The target is a bacterial DUF2251 domain-containing protein.

Target sequence: MAARLVAEQEIRVGEPIVLEGASPTPPFAVVFEDDGDTGYFYALDTSREGNPIVDALHIYNVAGVTDRHLPSTVQIVWSADDRKAALLINGYPHAVFDFAAQRGYCRGGFPPPAPNGWTKHGHEWDDGVQELFR

Starting minibinder sequence: QYKEVDDSFLDDSDDEIDENGRRRKKINYDYDNPEIREKVMKKIEEIMEKQSPRLSKSVNKILDILRR

Predicted complex (target, then binder):
Amino acid sequence: MAARLVAEQEIRVGEPIVLEGASPTPPFAVVFEDDGDTGYFYALDTSREGNPIVDALHIYNVAGVTDRHLPSTVQIVWSADDRKAALLINGYPHAVFDFAAQRGYCRGGFPPPAPNGWTKHGHEWDDGVQELFR
Amino acid sequence: QYKEVDDSFLDDSDDEIDENGRRRKKINYDYDNPEIREKVMKKIEEIMEKQSPRLSKSVNKILDILRR
């Protein structure tokens, strides 16, 4: 079984943009946002009432990106079971959401879990996330 | 339809510079700076409560597609 690329966009870091990537199978989706200052990745569960955002990850501060004068390619990939999503920037995995385990991972491991989010688990990166896409 | 890709995109590489001149670890997070931590925490608390206007359009599009 192979992962599926559901969204791809050339961006300039620091130019505001929102890129959505719905799972091929409802009810999950992810959203990448650069708000002009900071980059974020959000997990959405559309089966829940109210705000569907259940988790949020910090991806970058624009001021901390040294090559932002060059365009970057952002991709969103879903695992074969449609329940894990990865955010790639220039082919490098920056974040993963695992909707089956209700857990997010990012390279900075930040923020701590939100009190109104889906988990009490921290967001520290774990190289074992590679196995979620096999 | 979705484009299938193999799972090689998750292989970690020690290369610091890719073929396009991009550093593999190009991001300075600076979490030791309390102003950075507070700014990020505040944004995420706001987003977890409700989306910004820019984000709400994309979220509403997703809701329309997936809540059928």

All structures and binding outcomes here are computational predictions, not experimental measurements.

The first step mutates binder Tyr31 to Phe and Lys50 to Arg. Tyr31 hydrogen-bonds to target His58 and rests against Gly108 and Phe110, while Lys50 grazes target Asn51. When these mutations are applied, predicted contact with the target persists essentially unchanged. Phe31 loses the hydrogen bond but keeps the packing, suggesting that the ring matters more than its hydroxyl. The starting design remains the template, the best design so far.

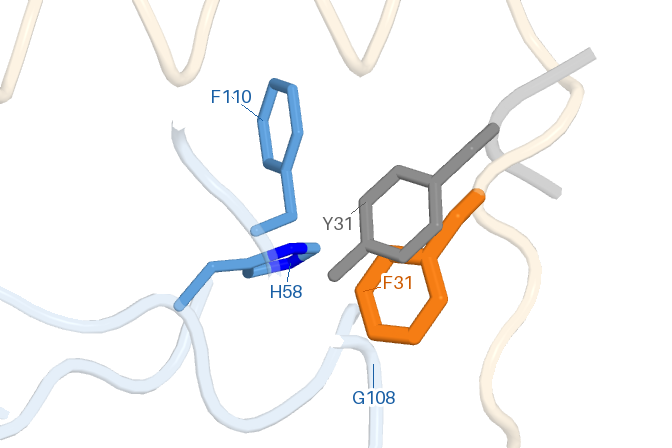
Binder Tyr31 to Phe beside target His58, Gly108 and Phe110, with the old side chain gray, the new one orange and target residues blue. In every panel, a dashed line is a polar contact in that particular model; some don't hold up in repeat predictions, and the text doesn't count them.

Next, binder Arg37 to Leu is paired with Lys43 to Phe. In the first helix, Arg37 lies against target Phe110, and Lys43 forms salt bridges with target Glu33 and Asp35. The pair appears to hurt predicted binding severely and is discarded. The variant cannot be placed reliably on the target, so its contacts are unknown. Putting an uncharged ring beside acidic residues is a plausible cause, though Leu37 may contribute.

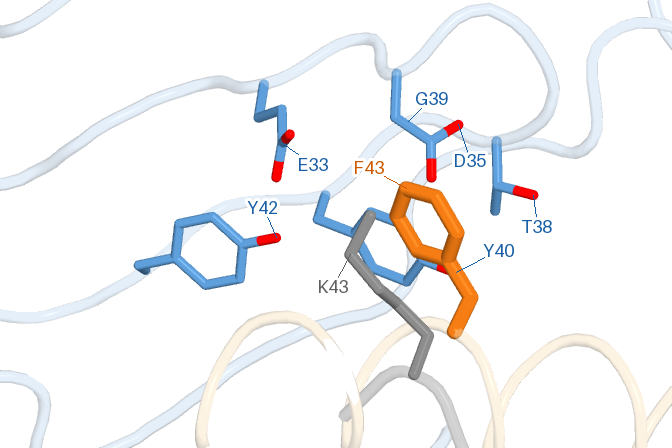
Binder Lys43 to Phe, overlaid on the template's pose near target Glu33, Asp35 and Tyr40.

Binder Asp11 to Ser and Asp12 to Ser follow. Asp11 brushes target Gln130, while Asp12 pairs with target Arg107 but also sits near the like-charged Asp127. The mutations leave the modelled hold about as it was, and the template stands. Ser12 makes no lasting contact, so the lost attraction and relieved repulsion may cancel.

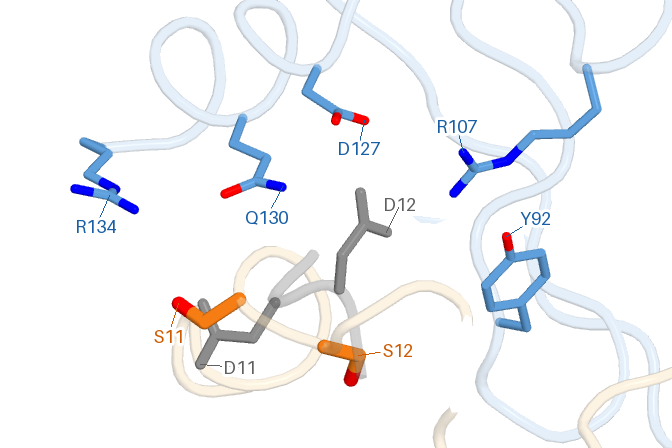
Binder Asp11 to Ser and Asp12 to Ser near target Arg107, Asp127 and Gln130.

The next step combines binder Leu10 to Phe with Arg54 to Leu. Leu10 touches target Pro93, Gln130 and Phe133; Arg54, in the second helix, touches target Val18 and pairs with Glu33. Predicted contact stays much the same, and neither mutation is retained. Phe10 additionally reaches target Ala86 and Val129, while Leu54 loses the salt bridge, so a gain may be masking a loss.

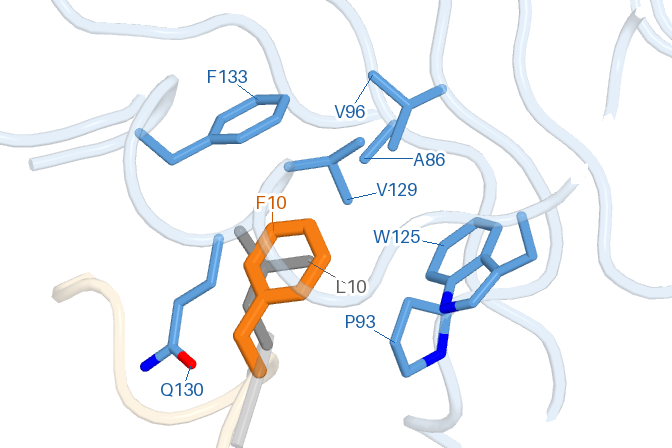
Binder Leu10 to Phe among target Pro93, Val129 and Phe133.

Binder Arg37 to Phe and Lys50 to Asn alter the side chains facing target Phe110 and Asn51, respectively. The pair seems neutral for predicted binding and is set aside. Phe37 still lies against target Phe110, so this position apparently needs no charge, which turns suspicion for the earlier large loss toward Phe43.

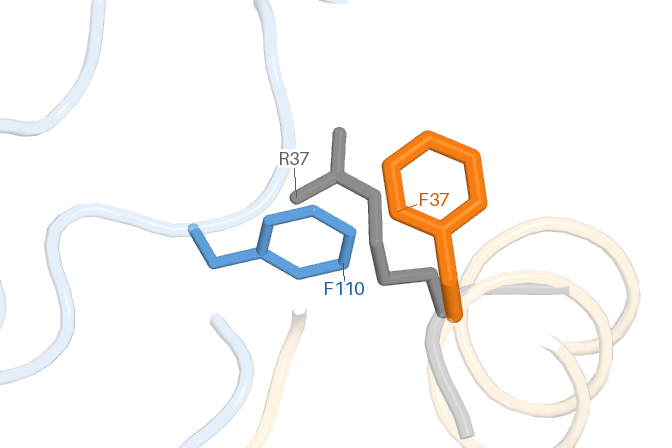
Binder Arg37 to Phe beside target Phe110.

Binder Phe9 to Leu is then tested with Ser58 to Val. Phe9 contacts target Ala3, Val77, Leu88 and Phe133, and Ser58 hydrogen-bonds to target Glu20. The computed hold is comparable to that of the template, which stays. Leu9 keeps only target Val77 and Leu88, while Val58 trades its hydrogen bond for packing against target Val18 and Glu20. Nonpolar contact may compensate for the losses.

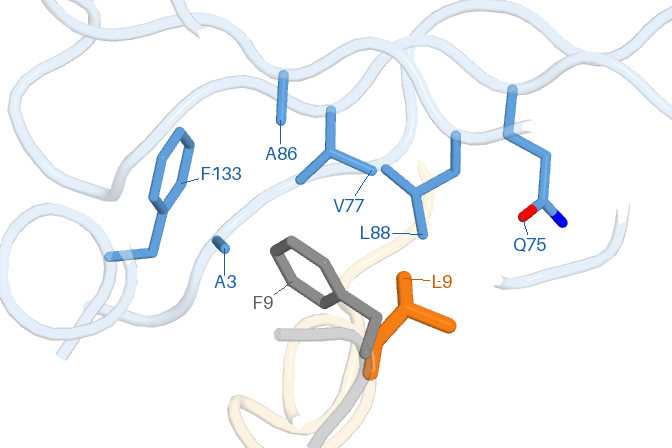
Binder Phe9 to Leu near target Ala3, Val77, Leu88 and Phe133.

Binder Leu10 to Phe returns, now with Lys50 to Gly. Leu10 sits against target Pro93, Gln130 and Phe133, whereas loop residue Lys50 scarcely meets target Asn51. With these mutations, contact is expected to strengthen, and the variant becomes the template. Phe10 extends to target Val96, Trp125 and Val129, plausibly filling a hydrophobic pocket more completely. Glycine may ease the turn between the binder's helices. Since Phe10 brought no net gain alongside Leu54, neither mutation can claim sole credit.

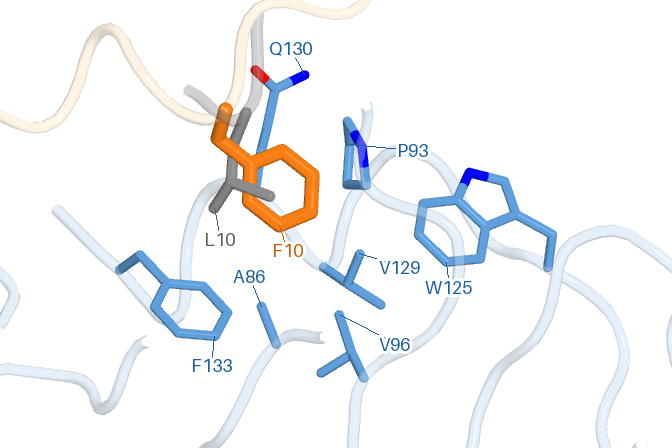
Binder Leu10 to Phe among target Pro93, Val96, Trp125, Val129 and Phe133.

The following step mutates binder Asp18 to Glu and Ile44 to Ser. Asp18 skims target Asn90 and Gly91, and Ile44 nestles against target Tyr40, Ala56 and Pro111. Predicted binding seems little affected, and the template is kept. Glu18 makes no stable contact and Ser44 gives up most of the packing. Binder Val40 now reaches target Pro111, which may partly explain this tolerance.

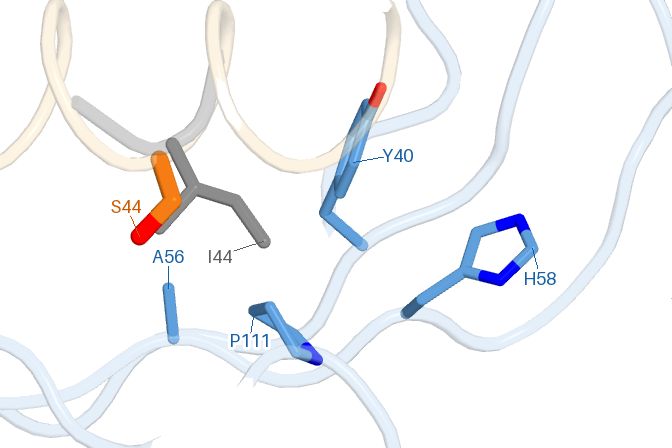
Binder Ile44 to Ser near target Tyr40, Ala56 and Pro111.

Binder Asp12 to Lys and Arg54 to Leu replace the salt-bridge partners of target Arg107 and Glu33, respectively. They leave the predicted hold looser and are dropped. Neither new side chain keeps a steady contact, and binder Leu55 slips from target Val18 and Glu33. As Ser12 was tolerated, the likely causes are a positive charge near target Arg107, or a cost of Leu54 that gaining Phe10 previously concealed.

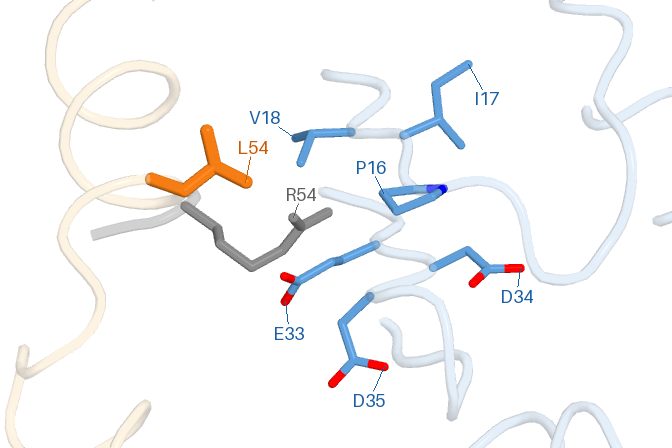
Binder Arg54 to Leu near target Val18, Glu33 and Asp35.

Next come binder Val5 to Ile and Phe9 to Tyr. Val5 pairs its strand backbone with target Ala3, and Phe9 lies among target Ala3, Val77, Leu88 and Phe133. Modelled contact persists at about the same level, so the template is unchanged. Ile5 reaches target Val77, while Tyr9 hydrogen-bonds to target Gln75 and retains only Leu88 of its former partners, apparently an even exchange.

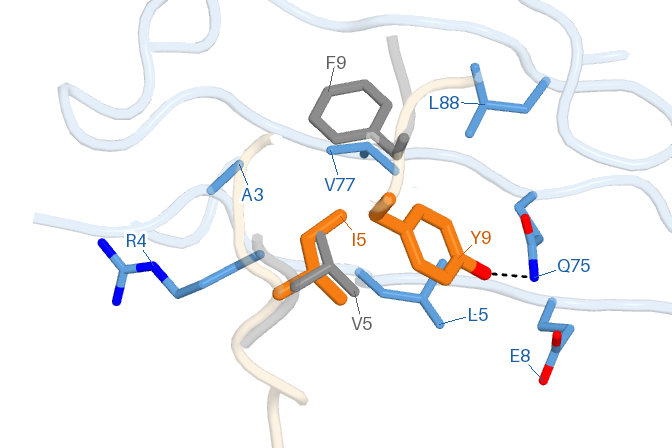
Binder Val5 to Ile and Phe9 to Tyr near target Ala3, Gln75, Val77 and Leu88.

Binder Asp7 to Asn is combined with Lys25 to Met. Asp7 lightly touches target Phe133 and Arg134. Lys25 lies against target Val65 and hydrogen-bonds to Ser72 and the backbones of Asp67 and Leu70. The pair seems to help predicted binding and is carried forward. Asn7 hydrogen-bonds to the backbone of target Phe133, and Met25 settles among target Val13, Tyr60, Val65 and Ile89. That nonpolar pocket probably suits methionine better than a charged amine, although either mutation could underlie the gain.

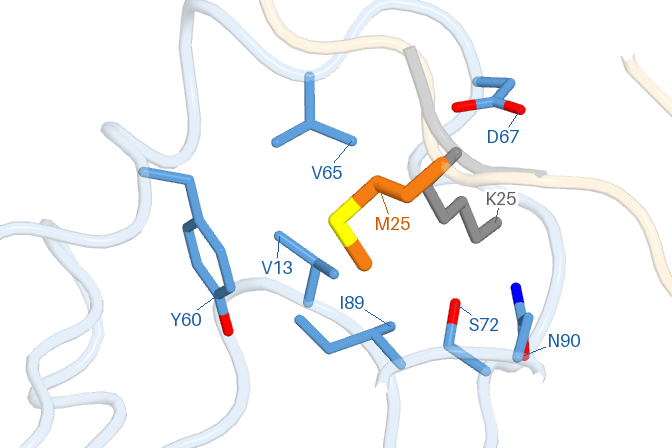
Binder Lys25 to Met among target Val13, Tyr60, Val65 and Ile89.

The next mutations are binder Tyr2 to Val and Tyr29 to Phe. Tyr2 covers target Arg4, Val6 and Pro24, while Tyr29 rests on target Arg107 and Gly108. The expected hold is much as before, and neither is adopted. Val2 loses only target Val6, and Phe29 preserves both the packing and a backbone hydrogen bond to target Asn61, so its hydroxyl looks dispensable.

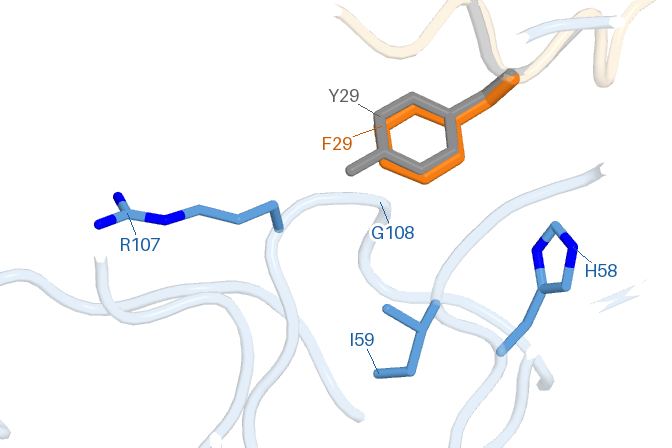
Binder Tyr29 to Phe beside target Arg107 and Gly108.

Binder Lys3 to Arg is tried with Val5 to Ile. These strand residues make backbone hydrogen bonds to target Leu5 and Ala3, respectively, and both lean on Leu5. Once they are mutated, predicted contact strengthens, giving a new template. The strand pairing survives, and Arg3 gains a salt bridge to target Glu8. Because Ile5 keeps the same partners and was neutral alongside Tyr9, arginine's longer reach is the likelier, though unproven, explanation.

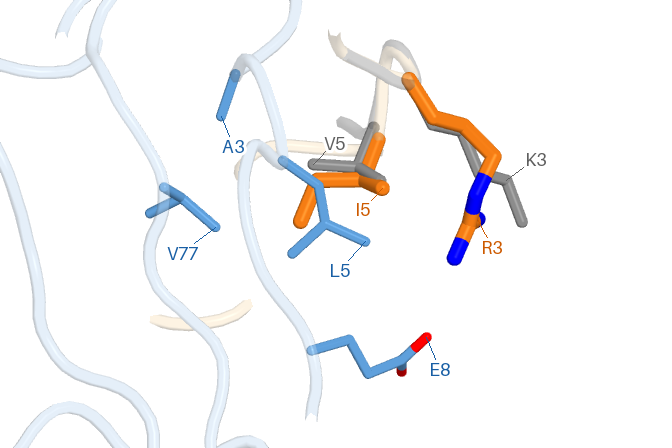
Binder Lys3 to Arg and Val5 to Ile beside target Ala3, Leu5 and Glu8.

Binder Arg24 to Lys accompanies Ser58 to Gly. Arg24 lies on target Tyr92, and Ser58 hydrogen-bonds to target Glu20. The combination appears to hurt predicted binding and is rejected. Lys24 keeps its contact, but Gly58 hardly reaches the target, and binder Leu55 loses target Val18 and Glu33. Since Val58 was tolerated, the trouble probably lies in lost packing or glycine's poor helix propensity, more than in the missing hydrogen bond.

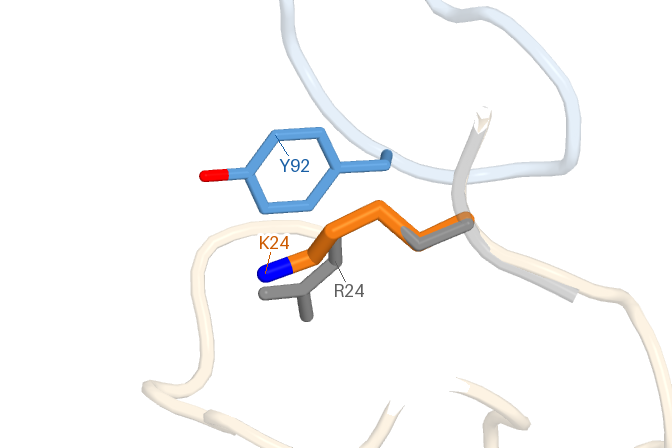
Binder Arg24 to Lys beside target Tyr92.

Another step mutates binder Arg22 to Gln and Val40 to Ile. Arg22 touches target Asn90, and Val40 sits against target His58 and Phe110. These leave the modelled hold roughly as it was, and the template stands. Gln22 makes only glancing contact, and Ile40 finds no new partner, suggesting that its extra bulk adds little.

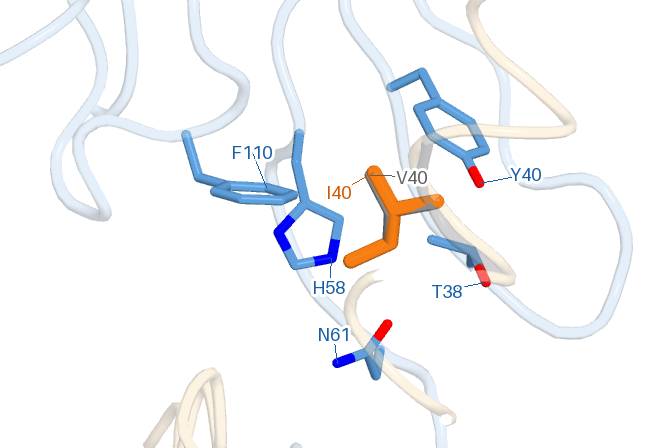
Binder Val40 to Ile near target His58 and Phe110.

Binder Val40 to Ile is then paired with Ser58 to Gly, altering the residues that face target His58 and Phe110 and target Glu20, respectively. Contact is predicted to weaken, and the variant is discarded. Ile40 keeps its partners, while Gly58 again loses most of its contact. Glycine is common to this loss and the previous one, making it the probable cause.

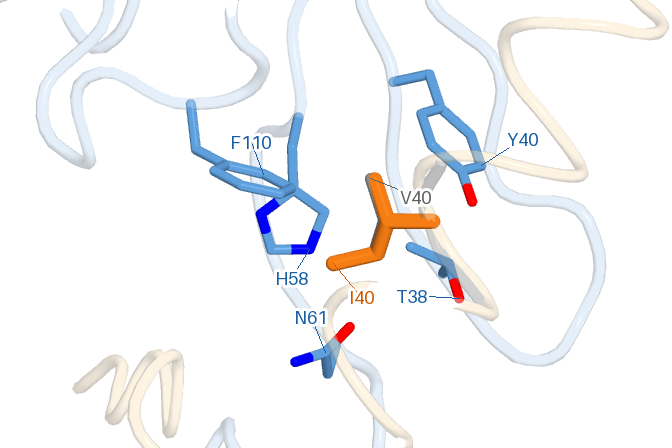
Binder Val40 to Ile beside target Tyr40, His58 and Phe110.

The best design overall carries Lys3 to Arg, Val5 to Ile, Asp7 to Asn, Leu10 to Phe, Lys25 to Met and Lys50 to Gly. It is predicted to bind far better than the starting design, with a confidently modelled interface.

Final sequence: QYREIDNSFFDDSDDEIDENGRRRMKINYDYDNPEIREKVMKKIEEIMEGQSPRLSKSVNKILDILRR

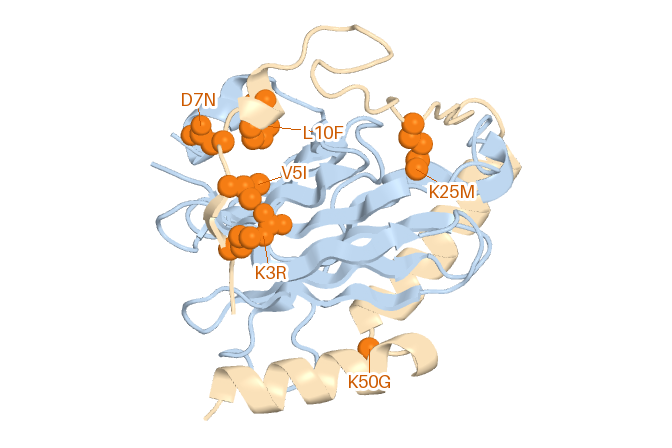
The final complex, with the target pale blue, the binder pale orange and side chains that differ from the start as orange spheres.

The predictions favor a binder whose opening strand pairs with target Ala3 and Leu5, with arginine at binder position 3 reaching target Glu8. They also favor phenylalanine at binder position 10 near target Trp125 and Phe133, methionine at 25 near target Tyr60 and Ile89, asparagine at 7 and glycine at 50, although each was adopted as part of a pair. Aromatic rings at binder positions 29 and 31 cover the target surface from Arg107 to Phe110 and seem not to need hydroxyls.

Along the binder's helices, the favored pattern is nonpolar packing, as with Met48, Leu55, Ile62 and Leu66 (none of them varied), bordered by Lys43 and Arg54 facing the acidic patch at target Glu33 and Asp35. Binder position 58 accepts serine or valine. The predictions argue against glycine there and, less certainly, against hydrophobic replacements at binder positions 43 and 54 or a positive charge at 12.